Client: What surface does the binder cover on this target, a sterol-binding domain protein from Caldivirga?

Target sequence: MDLRYLSMSTSNDPYALIEAKVKEAEKLLSNVKGVKVFQFKGNDYEPFYVMVNNGSLTINKGIHSNPTLTIQVSGDVLAKLLNGQMDPVQAYLSGLIRLSGDLMEAMTLVSLITH

Starting binder, an 81-residue minibinder: MSEEVIEELIEKIDRQTKLFEEYKERIKKSENPRKVLREFGEILKEIVNKMKDSEGRSILSELAFVNYLMLFQVVKERERQ

This is the structural model for those sequences.
Amino acid sequence: MDLRYLSMSTSNDPYALIEAKVKEAEKLLSNVKGVKVFQFKGNDYEPFYVMVNNGSLTINKGIHSNPTLTIQVSGDVLAKLLNGQMDPVQAYLSGLIRLSGDLMEAMTLVSLITH
Amino acid sequence: MSEEVIEELIEKIDRQTKLFEEYKERIKKSENPRKVLREFGEILKEIVNKMKDSEGRSILSELAFVNYLMLFQVVKERERQ
Repeated sequence: MDLRYLSMSTSNDPYALIEAKVKEAEKLLSNVKGVKVFQFKGNDYEPFYVMVNNGSLTINKGIHSNPTLTIQVSGDVLAKLLNGQMDPVQAYLSGLIRLSGDLMEAMTLVSLITH
Repeated sequence: MSEEVIEELIEKIDRQTKLFEEYKERIKKSENPRKVLREFGEILKEIVNKMKDSEGRSILSELAFVNYLMLFQVVKERERQ
């Protein structure tokens, strides 16, 4: 048995889930211009951020000093969104996702997490 | 907000609504729904950026993002078919 699966760190860990999406999304987002910083925060995981730099994506643990958009969401909700098990419109309108910063850049976030 | 700002906001909301219906139909018929959605997003950004009043721009941004999400769901339905 693969110990990675026994830890469940890759199946429900928000960082690992987003890291996988970052690897999948880089080709699809290669024409995104400029620098964007998407900060993820929740009560049940260590904060991390995704940096998009002219289509190149990286993921980093910690809190960025000047994020483009801050996404406040629990790890459980984020996992459901990433797995297609939750409607992002319903989640946003019901307050399960709280966004602060540049809402026009949230369109890039949607592409990242739902491709 | 002044009456002039409110009138500008209403005009831009109306424009977003008309664009929403147009792009919804285009997404349903397109060979590349994701491209159509990206075009919609860019036009929404242009409309929002033209609103100089900060409170009005915030309202437009929220509406624009919700409209974008609603058309994203139409794209996802196309991709499941």

Consultant: Its second and third helices cover a mostly helical, largely nonpolar patch that includes target P88, V89, Y92, M104, M107 and V110. All structures and binding outcomes here are computed, not measured.

Client: Is the first candidate, V48W/L69V, predicted to improve on the starting binder?

Consultant: No, it's a large step backward. At binder position 48, tryptophan keeps target M104 and adds D102, while the shorter V69 keeps V89 and gains P88 but loses Y92. Either added bulk or lost reach could be responsible.

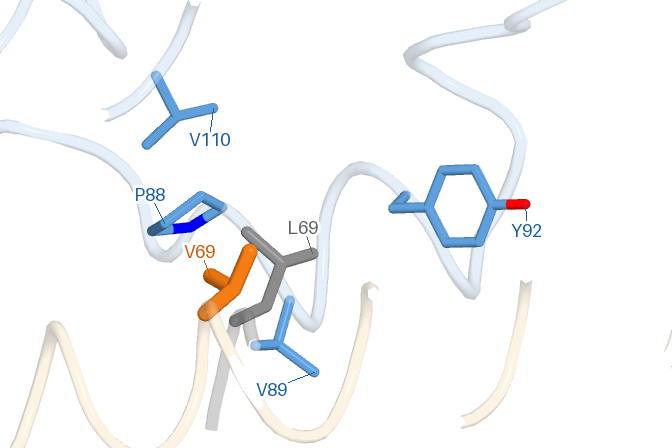
L69V beside target P88, V89 and Y92, with the old side chain gray, the new one orange and target residues blue, as in all close-ups. In every panel, a dashed line is a polar contact in that particular model; the discussion ignores those that don't recur across predictions.

Client: Tighter or looser after F65N/Y68R?

Consultant: Far looser, by prediction, with no reliable placement. Binder F65 normally sits against target Y92, L99, A106 and V110, and Y68 against M107 and V110. Polar replacements probably suit that greasy surface poorly.

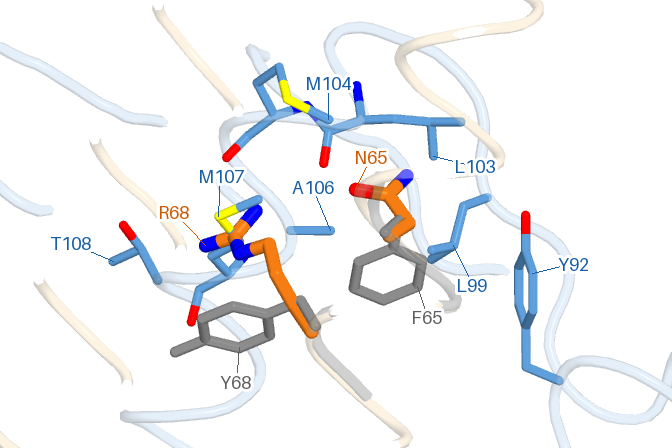
F65N/Y68R laid onto the earlier pose, near target Y92, L99 and M107.

Client: Does A64L/Y68F do anything to binding?

Consultant: Not really, it's predicted neutral. Binder L64 loses alanine's contact with target M104, while F68 keeps M107 and V110, suggesting the tyrosine hydroxyl is dispensable.

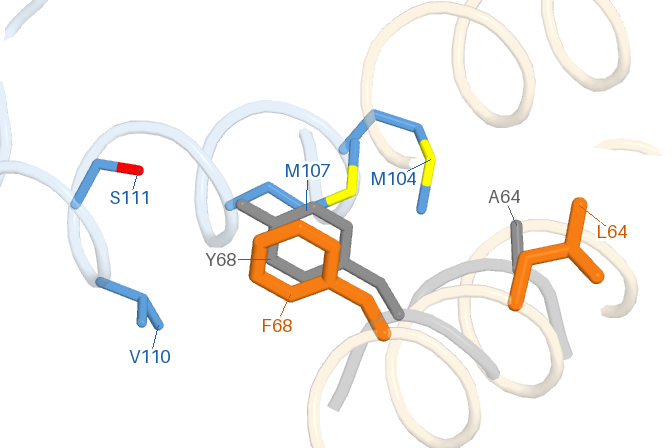
A64L/Y68F near target M104, M107 and V110.

Client: Assume R34E/L44A is introduced. Does predicted binding drop?

Consultant: No, it stays about level. Binder position 34 lets go of target H115, and 44 of M107. Binder Y68 gains a hydrogen bond to target S111, which may compensate.

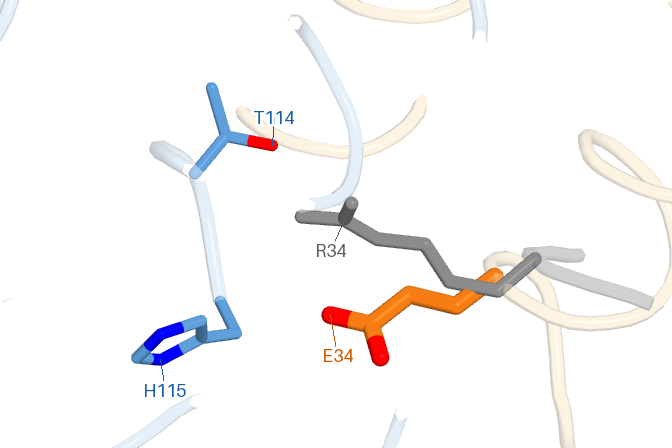
R34E near target T114 and H115.

Client: Is V48A/L69F a gain of affinity?

Consultant: No, predicted affinity falls sharply, and the docking becomes uncertain. Alanine may leave a gap at target M104, or phenylalanine may crowd V89 and Y92, where leucine sits.

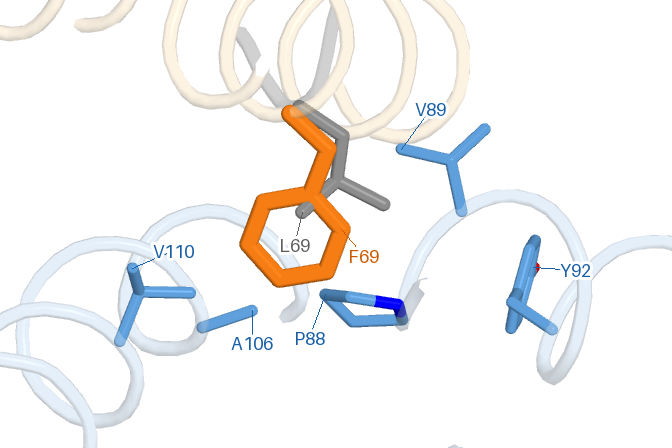
L69F near target P88, V89 and Y92.

Client: Does R34H/K76R make a weaker binder?

Consultant: Stronger, in fact, by prediction, so it becomes the incumbent. Binder H34 keeps arginine's contact with target H115. Where K76 has no steady partner, R76 hydrogen-bonds to the backbone of target L81 and M86, plausibly through its longer reach and multiple donors. Binder K45 also gains a hydrogen bond to target T108. Neither substitution can take sole credit.

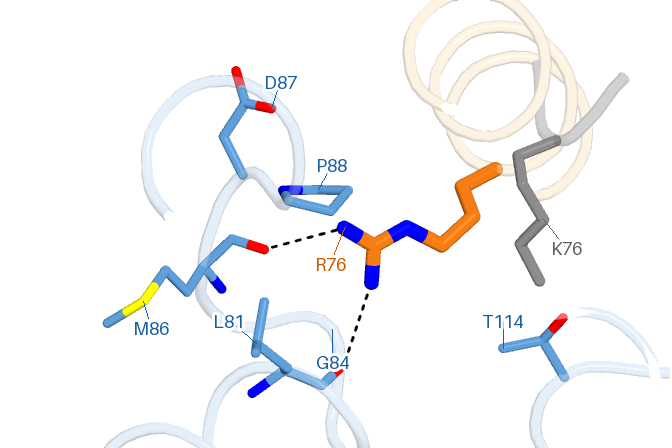
K76R near target L81, G84 and M86.

Client: Is F65L/R76K predicted to beat the incumbent?

Consultant: No, it's roughly equal. Binder L65 keeps target Y92 and A106 but loses L99, and K76 gives up the backbone bonds. Leucine seems an adequate nonpolar stand-in, and those bonds look less than essential.

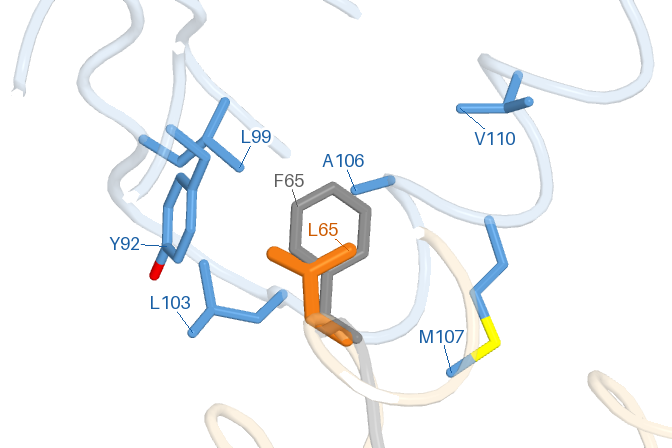
F65L near target Y92, L99 and A106.

Client: Tighter or looser with K45L/Y68L?

Consultant: Much looser, in the prediction. Binder L45 still meets target M104 and M107, and L68 meets M107 and V110, but the hydrogen bonds to T108 and S111 vanish. Since phenylalanine is tolerated at 68, I suspect the missing ring or the missing lysine amine.

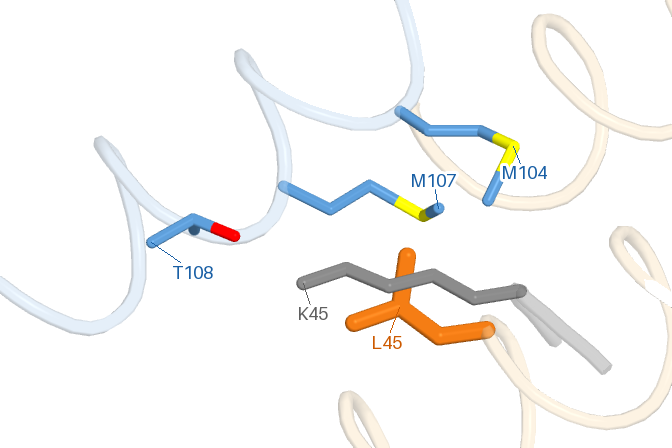
K45L near target M104, M107 and T108.

Client: Does L69Y/F72Q affect binding at all?

Consultant: Yes, it greatly weakens predicted binding, leaving no trustworthy pose. Tyrosine may be too large for binder L69's place against target P88, V89 and Y92, while glutamine brings polarity where F72 meets P88, V110 and T114.

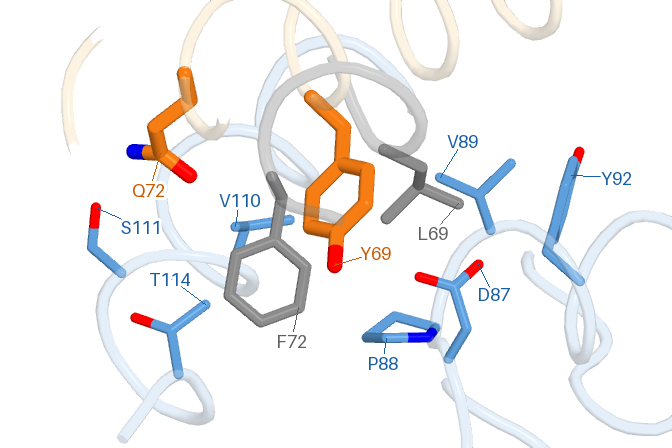
L69Y/F72Q near target P88, V89, Y92 and T114.

Client: With L44K/K45E, is binding predicted to drop?

Consultant: Yes, it is. Both binder positions lose target M107, and E45 also loses the T108 hydrogen bond and approaches the negatively charged E105. Because L44A sheds the same M107 contact in a neutral pair, charge is the likelier problem.

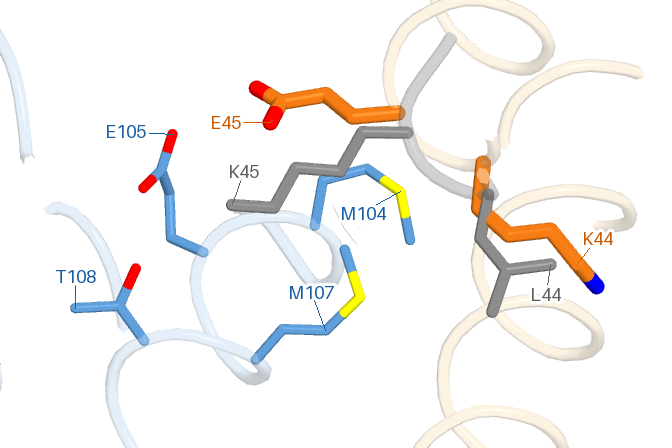
L44K/K45E near target E105, M107 and T108.

Client: Does L44M/F72L gain affinity?

Consultant: Yes, predicted affinity improves, making this the incumbent. Binder M44 keeps target M107. L72 retains T114 but gives up P88 and V110, while binder F65 regains V110, which it touches in the starting design. Smaller or more flexible nonpolar side chains may let the helices settle, though the contacts don't clearly explain the gain.

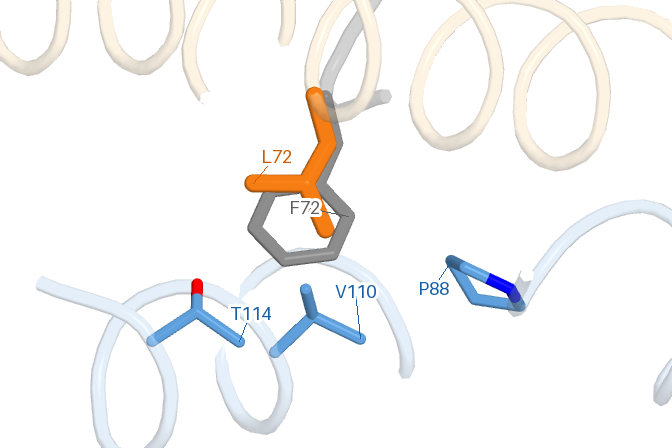
F72L near target P88, V110 and T114.

Client: Does E62Y/Q73S weaken the binder?

Consultant: Not weaker, just about equivalent in the model. Binder position 62 trades its hydrogen bond to target Y92 and its L103 contact for packing against Y92. Position 73 trades P88 for a hydrogen bond to D87. These exchanges may offset each other.

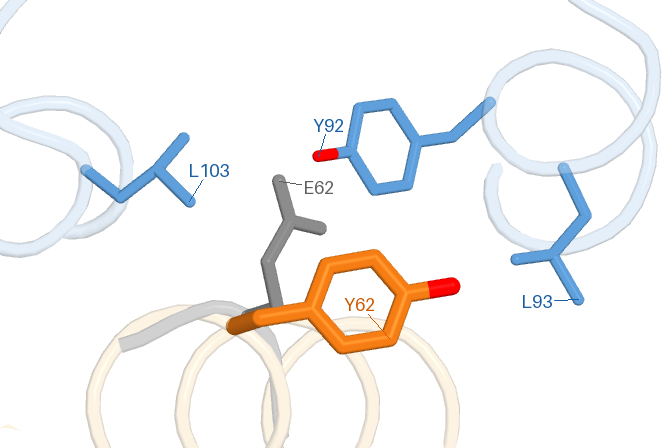
E62Y near target Y92, L93 and L103.

Client: Would Y68F/Q73F be an improvement?

Consultant: No, the prediction is roughly equal. Binder F68 again holds target M107 and V110. F73 leaves P88 and only grazes D87, so its ring finds little to bury.

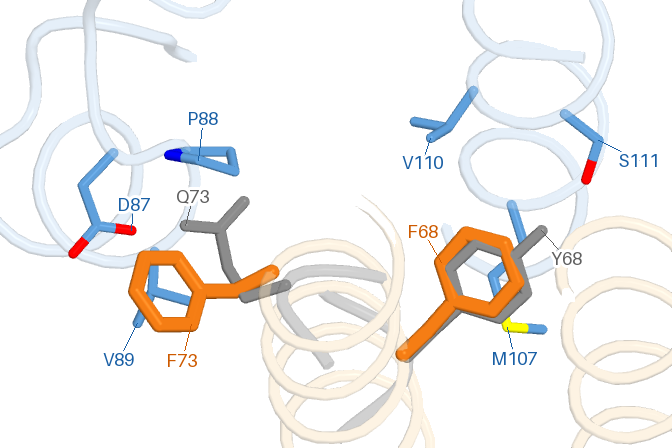
Y68F/Q73F near target D87, M107 and V110.

Client: Tighter or looser after M70S/L72P?

Consultant: Predicted looser. Binder S70 only brushes target V89, which methionine rests against. P72 still meets T114, but proline tends to distort helices, which may explain why binder Q73 loses target P88 and R76 loses L81.

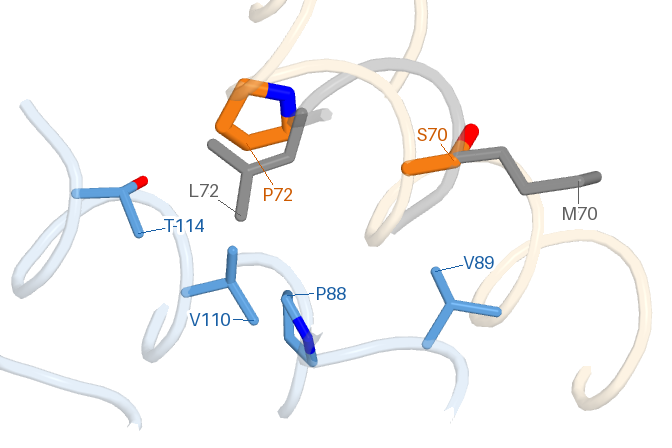
M70S/L72P near target P88, V89 and T114.

Client: Does F65D/Y68H change binding?

Consultant: Yes, predicted binding is far weaker, and the binder's placement is unresolved. Aspartate would bury a charge where F65 meets target Y92, L99, L103, A106 and V110, and histidine offers M107 a smaller, more polar ring.

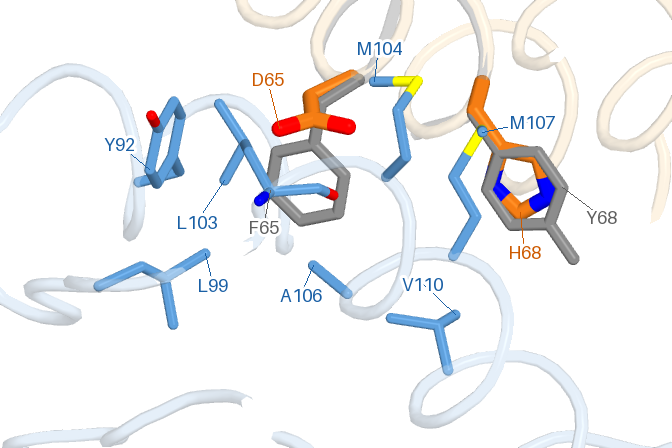
F65D/Y68H laid onto the earlier pose, near target Y92, L99 and M107.

Client: Suppose K45A/F65Q goes in. Does binding fall?

Consultant: Yes, it's predicted to fall steeply, with no dependable complex. Alanine is too short to replace binder K45 along target M104, M107 and T108, and glutamine puts an amide in F65's nonpolar seat. Both could contribute.

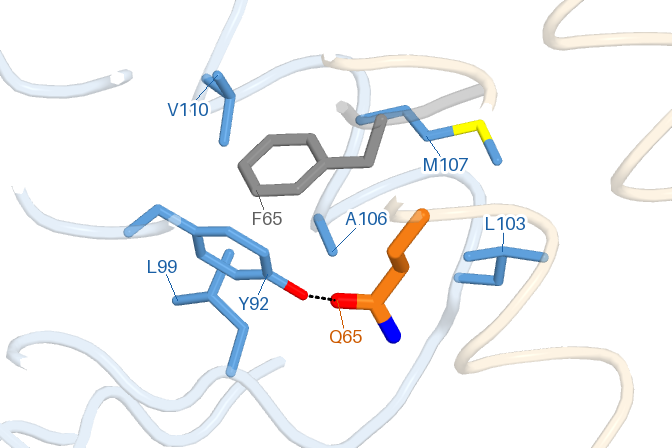
F65Q near target Y92, L99 and L103.

Client: Does S61T/Y68F raise affinity?

Consultant: No, predicted affinity is essentially unchanged. Binder T61 keeps target L103 and adds M104, but binder A64 loses M104. F68 preserves the ring's contacts, and a new salt bridge from binder K45 to target E105 brings no evident net benefit.

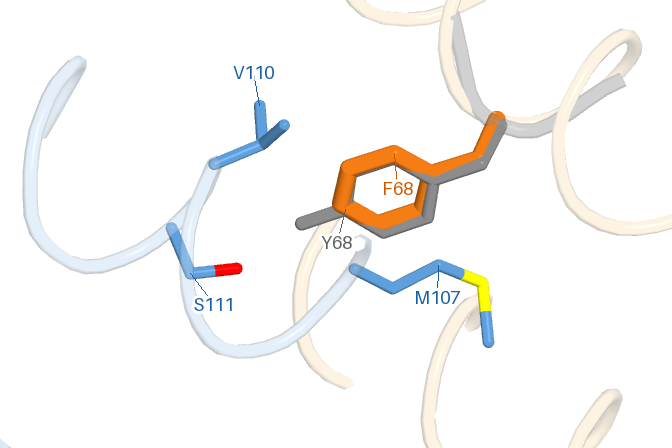
Y68F near target M107, V110 and S111.

Client: Is L69E/R76I a weaker binder?

Consultant: Yes, far weaker by prediction, and its pose is uncertain. Glutamate brings charge to leucine's spot against target P88, V89 and Y92, near acidic D87. Isoleucine cannot make arginine's bond to the L81 backbone, but R76K loses that too in a neutral pair, so I lean toward L69E as the cause.

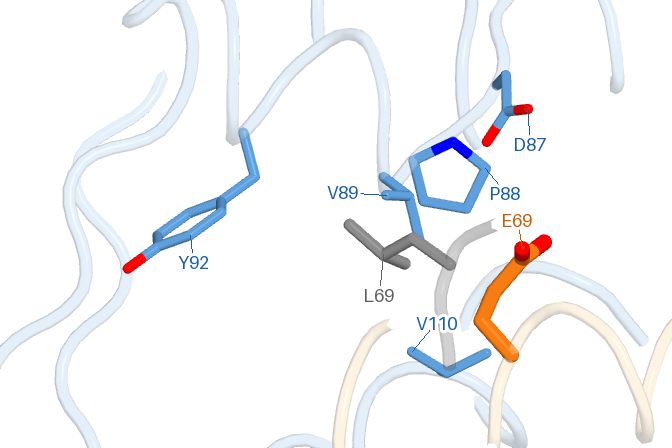
L69E near target D87, V89 and Y92.

Client: Is F65V/L72S predicted to improve on the incumbent?

Consultant: No, it's a step backward. Binder V65 keeps target Y92 and L103 but loses L99, A106 and V110. S72 leaves T114 and only skims V110. Both probably leave nonpolar surface underfilled.

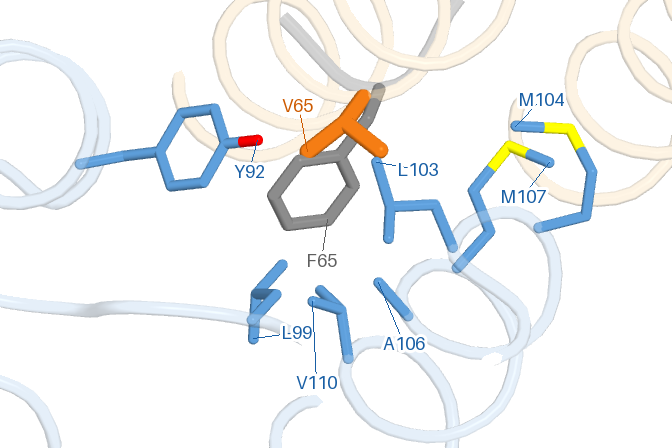
F65V near target Y92, L99, L103 and A106.

Client: Which design comes out best overall?

Consultant: The one carrying R34H/L44M/F72L/K76R. It is predicted to bind far better than the start, with a confidently modeled interface.

Final sequence: MSEEVIEELIEKIDRQTKLFEEYKERIKKSENPHKVLREFGEIMKEIVNKMKDSEGRSILSELAFVNYLMLLQVVRERERQ

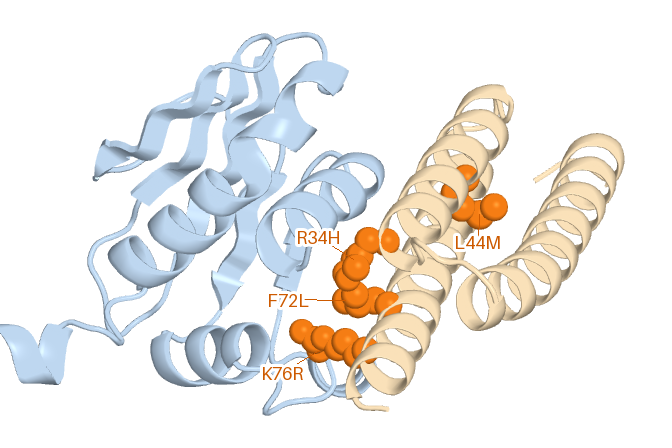
The final complex, target pale blue and binder pale orange, with side chains that differ from the start as orange spheres.

Client: So what does this target want from a binder?

Consultant: The predictions favor a nonpolar face on the binder's third helix, though paired substitutions make each position's role an inference. Position 65 wants phenylalanine or leucine against target Y92 and A106. Position 68 wants tyrosine or phenylalanine over M107 and V110. Leucine suits 69, against P88, V89 and Y92, where every tested replacement belongs to a much poorer candidate, and also 72, against T114.

On the second helix, the predictions favor valine at 48 against target M104, methionine at 44 against M107, and lysine at 45 reaching T108. Histidine at 34 and arginine at 76 supply backbone hydrogen bonds at the edges, while 61, 62, 64 and 73 seem tolerant. Avoid polar or charged side chains at 65 and 69, aromatic bulk at 69, undersized residues at 65 and 72, proline in the third helix, and negative charge beside target E105.